# Tuning a minibinder against the NAS-38 protease domain

The target was the peptidase M12A domain of NAS-38, a zinc metalloproteinase from Caenorhabditis elegans. The site was its catalytic cleft, with a bordering strand and the surrounding loops, and the binder was a 73-residue miniprotein.

Target sequence: RKIGRNPLYKKWDTRGPISFDYAESIPFQTRQKIRSAMLLWQQHTCLRFEEGGPNVDRLEFFDGGGCSSFVGRVGGTQGISISTPGCDVVGIISHEIGHALGIFHEQARPDQERHIAINYNNIPLSRWNNFQAVGENHAETYNLPYDTGSVMHYGPYGFASDPYTPTIRTLERVQQSTIGQRAGPSFLDYQAINMAYGCT

Starting binder sequence: ELVRTEVLPSGAVLVTVRFRKGVPEDTLLDIVNPRTGQPFPFYFSNGDPTEDDEIYFVFEFDGDRVSYRFERR

Predicted structure:
Amino acid sequence: RKIGRNPLYKKWDTRGPISFDYAESIPFQTRQKIRSAMLLWQQHTCLRFEEGGPNVDRLEFFDGGGCSSFVGRVGGTQGISISTPGCDVVGIISHEIGHALGIFHEQARPDQERHIAINYNNIPLSRWNNFQAVGENHAETYNLPYDTGSVMHYGPYGFASDPYTPTIRTLERVQQSTIGQRAGPSFLDYQAINMAYGCT
Amino acid sequence: ELVRTEVLPSGAVLVTVRFRKGVPEDTLLDIVNPRTGQPFPFYFSNGDPTEDDEIYFVFEFDGDRVSYRFERR
């Protein structure tokens, strides 16, 4: 996992639950899916979330017409955009919460070339930066192995010019079917948060 | 794909970033507070890609706070 390590990618204070709430743009059914995603992180880590909590630093879910999040705690109210339809799926919401907790994409790890091959010939030049590894100075992996099953990993056809040809192939062929899963965080996704936040 | 920077009468700073096509996968933006230089890594996607869609992100920096919204044009 790549998790922000410097003061610019701050972690949430875990001495109490992380406050969150909803903008009016989030419909009832999407709120239920958000609660399910929060519960996934809560059940497998020491993190706790409080709907309507009192803290100044808080998450606000809203429908901005797409899926989006800052990485880590930015201070004050920070929005996570979950569109209905489009992003209102527990696995995708879990992915966006993962960003807010401080997790970058898995394929951005400096060891990516040991695990995947990127087919740049099938990616428009203007999109190549989305596949570049983040420098070791910007993120911590906690010595966890590269996880092709991470909820934070790109799928096999991201930004494909030819949609029938993968842009990402795993070097171990059996792993190809795992990249891009959005069922929920993997065991290693939870482990990364537990290590970053000092959960026992 | 920076389009403009505006300073509001309140002193808040708006930074507008444009993408000319839909963004089907999470894309990293290194958003920076123009007054302080503080970075705010940001991921976004917009569902189905279309070649004709333009998407604008407007980030508002007010002191040490940041917020954002989407615009289609």

Nothing was measured in the laboratory; all structures and effects on binding were predicted by computation. Each step mutated the best design so far and was compared with it.

## The cleft floor and its bordering strand

The first step, Y43H, came out about level with the starting design in the prediction. In the binder's fourth strand, Y43 lay against target V71, H99, F104 and H105 and hydrogen-bonded to the H105 backbone. Histidine kept the backbone pairing with target S69 and the H99 contact, trading the rest for a hydrogen bond to target E96. Gain and loss may have cancelled, and tyrosine stayed.

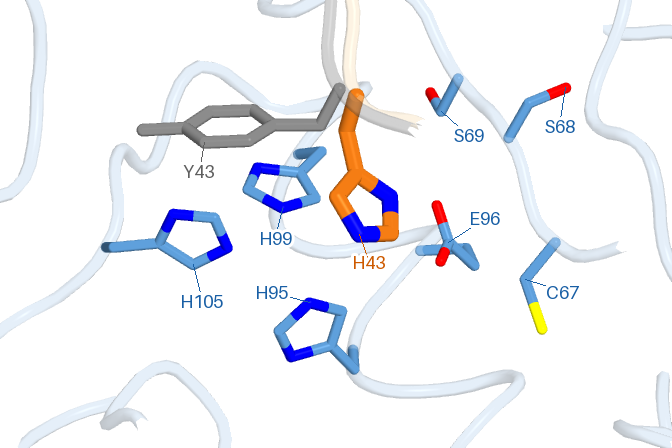
Y43H, with the old side chain in gray, the new one in orange and target residues, including S69, E96, H99 and H105, in blue. These views use one predicted model apiece and draw its polar contacts as dashes; the text follows the consensus of the predictions, so the two can differ.

G47P put the design far ahead in the prediction. This loop glycine had no steady contact with the target, whereas proline rested on target C67. Elsewhere, binder R18 and R20 gained hydrogen bonds to the target backbone. Proline restricts its own backbone, so it probably steadied the loop while supplying a small nonpolar surface. The mutation was carried forward.

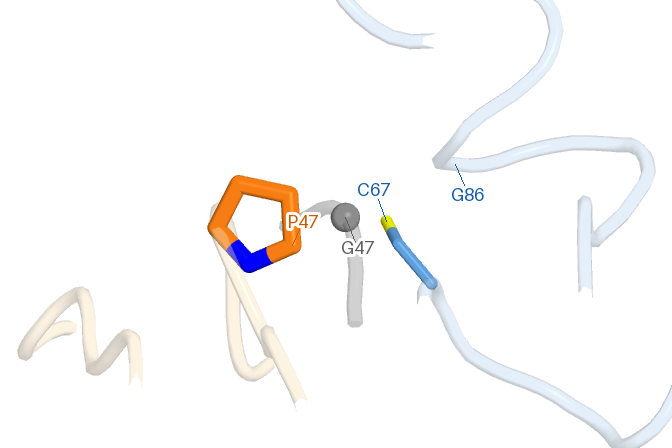
G47P beside target C67 and G86, with the old binder laid onto the new pose.

F70V, in the binder's sixth strand, left the prediction essentially unchanged. Phenylalanine had covered target F62, G64, G65 and S81, while valine reached only F62 and G64. The ring's extra reach apparently added little, and the mutation was not adopted in this step.

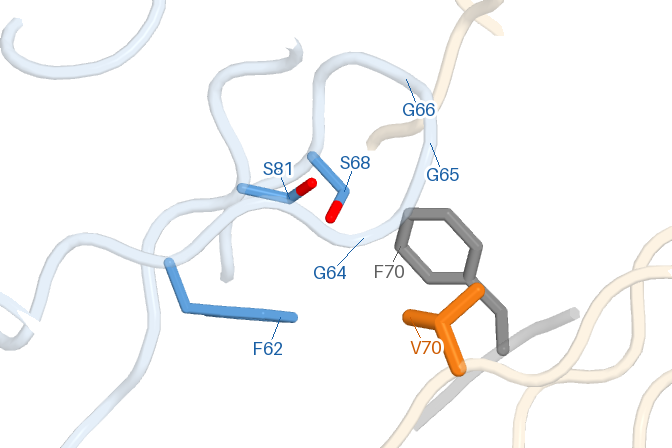
Binder F70V near target F62, G64, G65 and S81.

With S45F, the prediction was again about even. Both residues touched target C67 and paired with its backbone from the binder's fourth strand. A main-chain bond needs no particular side chain, which may explain the tolerance. Serine was retained.

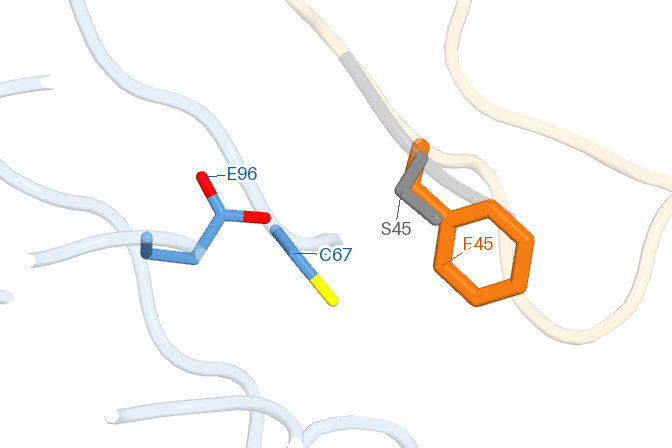
S45F with target C67 and E96.

## The rim around target R127 and F159

L2V, P24D and F70V together finished neither ahead nor behind. In the binder's loops, V2 lost leucine's contact with target R127, and D24 lost proline's backbone hydrogen bond to target F159. Binder V70 again covered less surface. Binder V23 picked up a backbone bond to target F159, possibly compensating for its neighbor. The combination was set aside.

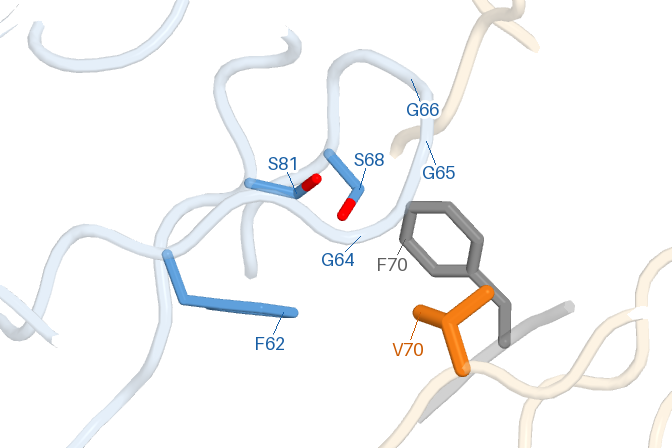
Binder F70V, from the combined step, facing target F62, G64 and G65.

T27S fell behind in the prediction and was dropped. Threonine, in the binder's third strand, only grazed target R127, N130 and F159, and serine was similarly peripheral. However, binder R18 and R20 lost their bonds to the target backbone, and binder D26 came near the like charge of target E96. The cost of removing the methyl group may therefore have been indirect.

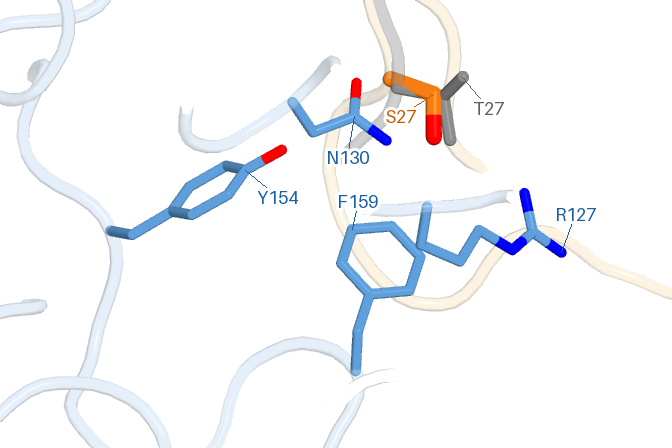
T27S among target R127, N130, Y154 and F159.

P24Q made no real difference to the prediction. Glutamine gave up the backbone bond to target F159 and merely brushed that residue, while binder E1 gained a salt bridge to target R127. As with aspartate, the loop seemed able to rearrange at little cost. Proline remained.

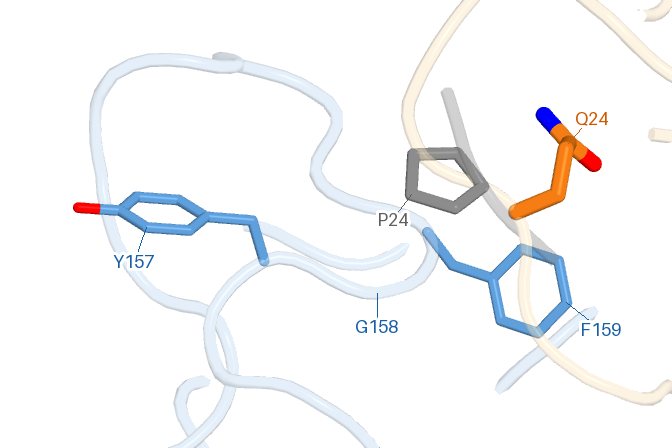
P24Q next to target Y157, G158 and F159.

T27L roughly tied with the best design so far. The longer, nonpolar leucine settled against target R127 and F159, which threonine had scarcely reached, but binder R20 lost its bond to target F159 and binder P41 left target Y9. Closer local packing brought no net predicted gain, so threonine stayed.

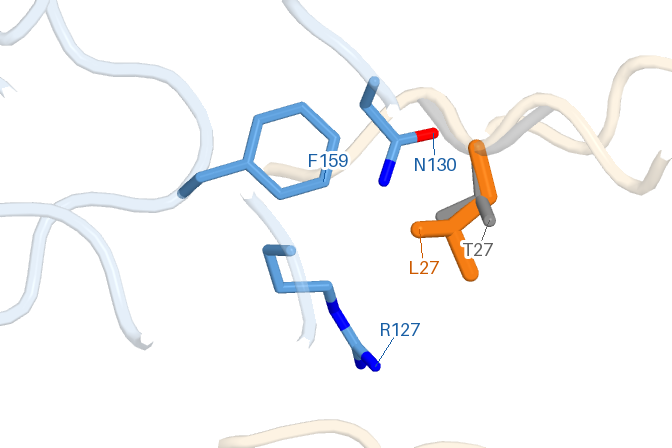
T27L with target R127, N130 and F159.

## The catalytic histidines and flanking loops

D26S, F70V and R72T came out slightly ahead in the prediction. Binder D26, in the third strand, had hydrogen-bonded to target H95 and H105 of the zinc-binding motif; serine kept only the backbone bond to target Y154. Binder V70 covered less than phenylalanine, and T72 lost arginine's bond to the backbone of target G65. Meanwhile, binder V23 gained contacts with target Y157 and P163 and a backbone bond to F159.

Removing a negative charge from a cleft containing target E96 may have helped, although this step did not isolate that effect. All three mutations were carried forward.

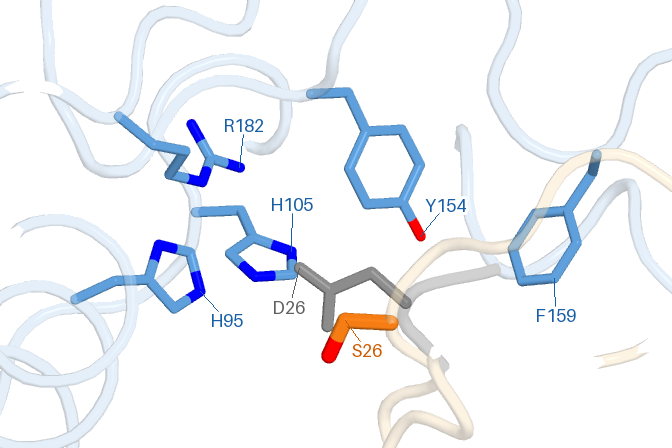
D26S near target H95, H105 and Y154.

T27V landed far behind in the prediction. Valine has threonine's shape, with a methyl replacing the hydroxyl. It kept the contact with target N130 and added F159, while binder V23 lost its backbone bond to F159 and its contacts with target Y157 and A160. Losing the hydroxyl seems an incomplete explanation, since leucine had been tolerated in the earlier background. Valine may instead have disturbed the neighboring loop's fit, and it was discarded.

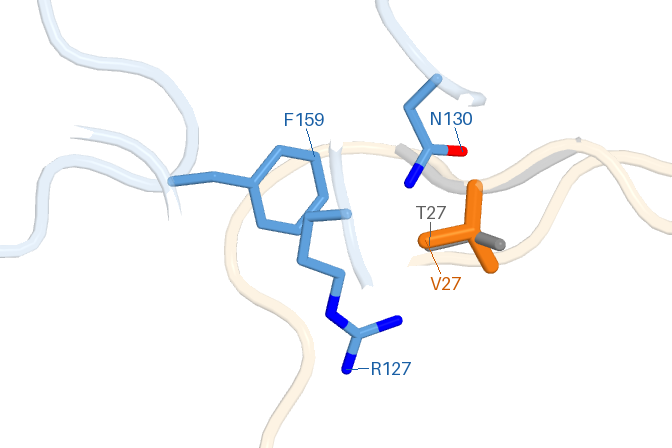
T27V alongside target R127, N130 and F159.

The combination of L2G, S26D and T72R came out behind. Binder G2 skimmed target R127, and R72 regained its bond to target G65. Binder D26 bonded to target H95, H99 and H105 but sat close to E96. Charge repulsion could have outweighed the added hydrogen bonds, though no single mutation could be blamed. The best design so far was unchanged.

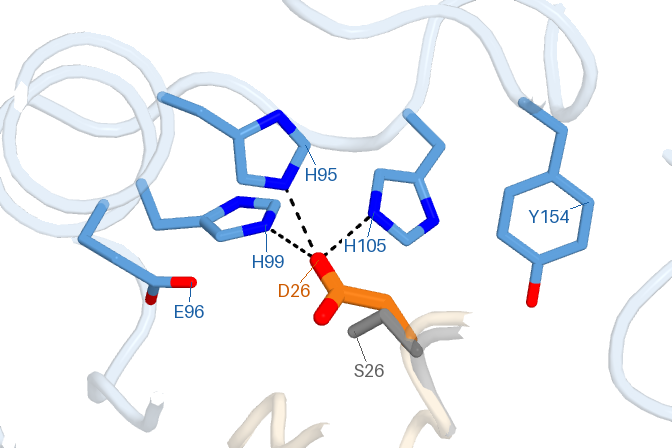
S26D amid target H95, E96, H99 and H105.

V23F, S26Y and P47H probably put the design behind in the prediction. Binder F23 touched target A160 and S161 but lacked valine's backbone bond to F159, while binder Y26 leaned on target Y154 and F159. Binder H47 met target I92 in place of proline's partners C67, G86 and C87. The larger side chains may have displaced well-fitting loops, and none was kept.

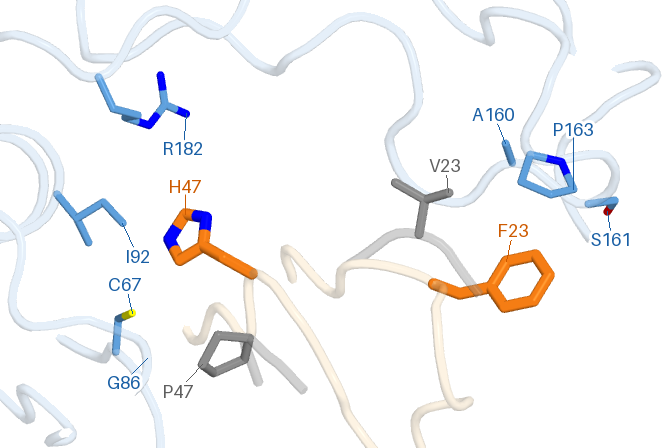
V23F and P47H with target C67, G86, I92, A160 and S161.

On its own, P47G slipped slightly behind. Proline's packing against target C67, G86 and C87 gave way to glancing contacts. The direction agreed with the earlier glycine-to-proline step, but the effect was smaller, suggesting that a residue's worth depended on the surrounding sequence. Proline stayed.

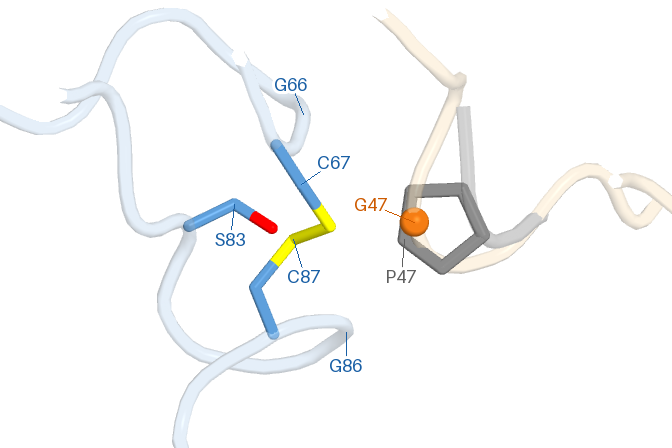
P47G beside target C67, G86 and C87.

V23F, S26D and N46G trailed far behind in the prediction. Binder F23 lay against target R127 and F159 without valine's backbone bond, and binder D26 returned to the histidines and the like charge of target E96. Binder N46 had hardly touched target G65, but glycine there may have loosened the fourth strand. These possible costs could not be separated, and the set was rejected.

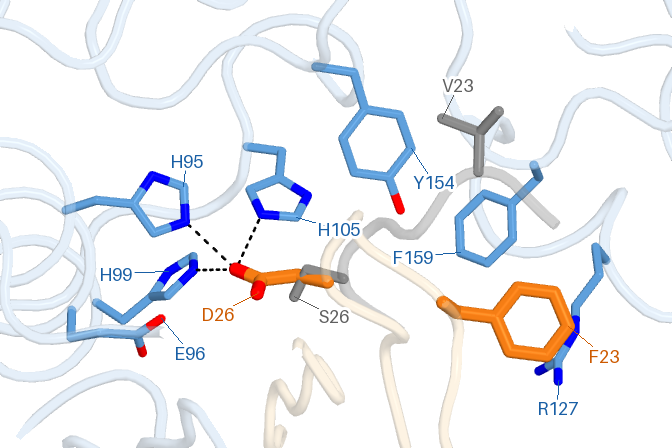
S26D and V23F with target H95, E96, H105, R127 and F159.

## The binder's N-terminal edge and the cleft

L2G alone edged slightly ahead in the prediction and was carried forward. Leucine had no steady target contact in this background, and glycine only brushed target R127, so direct contacts explained little. Binder R18 and R20 gained hydrogen bonds to target R127 and A160, respectively, perhaps through a small shift in pose. The result also suggested that S26D, T72R or both had caused the earlier setback involving L2G.

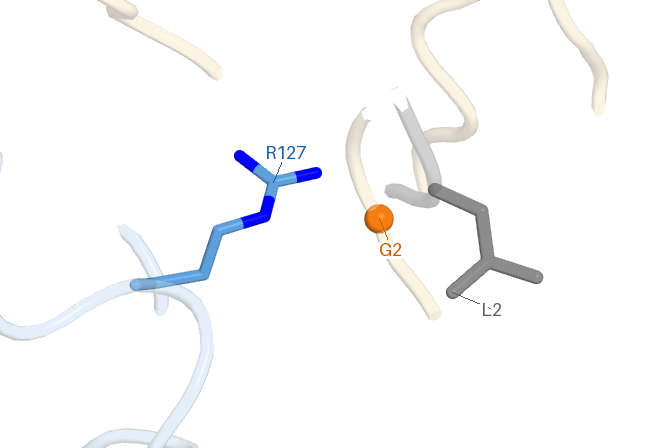
L2G near target R127.

R20L, T27S and Y43L left the design far behind in the prediction. Binder L20 lost arginine's bond to the backbone of target A160, and S27 lost threonine's bond to target R127. Binder L43 still paired with target S69 but no longer reached F104 or bonded to the H105 backbone. Each mutation cost a polar contact, and any of them might have contributed. None was retained.

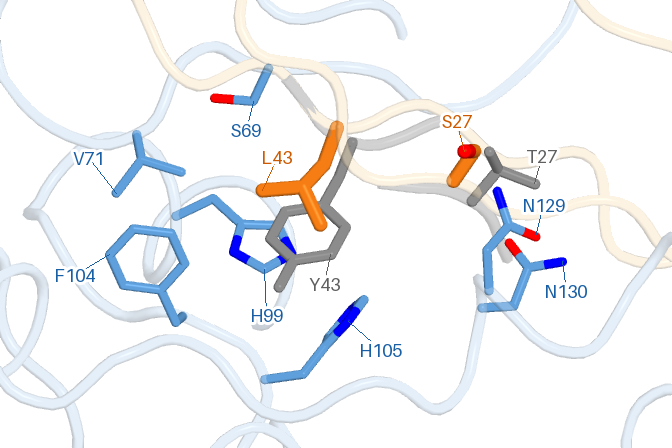
Y43L and T27S with target S69, F104, H105, N129 and N130.

## The whole interface

The best design overall carried L2G, D26S, G47P, F70V and R72T, and came out far ahead of the start, with a confidently predicted interface.

Final binder sequence: EGVRTEVLPSGAVLVTVRFRKGVPESTLLDIVNPRTGQPFPFYFSNPDPTEDDEIYFVFEFDGDRVSYRVETR

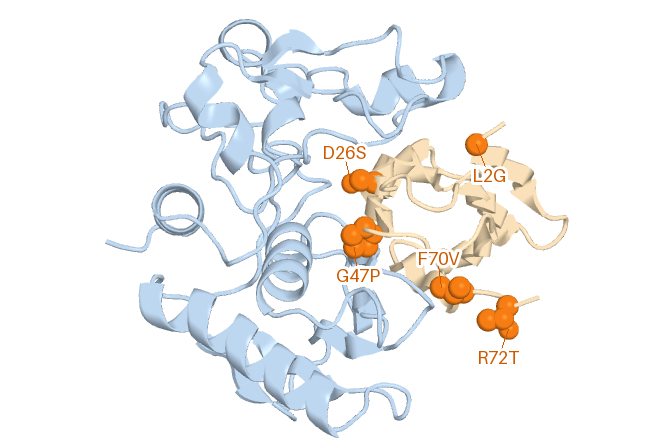
The final complex, with the target in pale blue, the binder in pale orange and side chains that differ from the start as orange spheres.

The predictions favored a binder whose fourth strand paired with the target backbone, joining binder P41, Y43 and S45 to target V71, S69 and C67. Beside it, binder F40, F42, F59, V66 and Y68 formed a largely nonpolar patch around target F70, although those positions were never varied. The clearest single preference was for proline at binder position 47, against target C67. Position 43 accommodated tyrosine or histidine, both rings able to hydrogen-bond in the cleft, while positions 24, 45 and 70 tolerated the replacements tried.

Toward the rim, the predictions favored threonine at binder position 27, with leucine tolerated, and slightly preferred glycine at position 2. Evidence from combined mutations also pointed to a compact valine at 23 and a small, neutral serine at 26. They argued against glycine at 47, against serine or valine at 27 and, less certainly, against a bulky ring at 23 or an acidic side chain beside target E96, even one that added hydrogen bonds.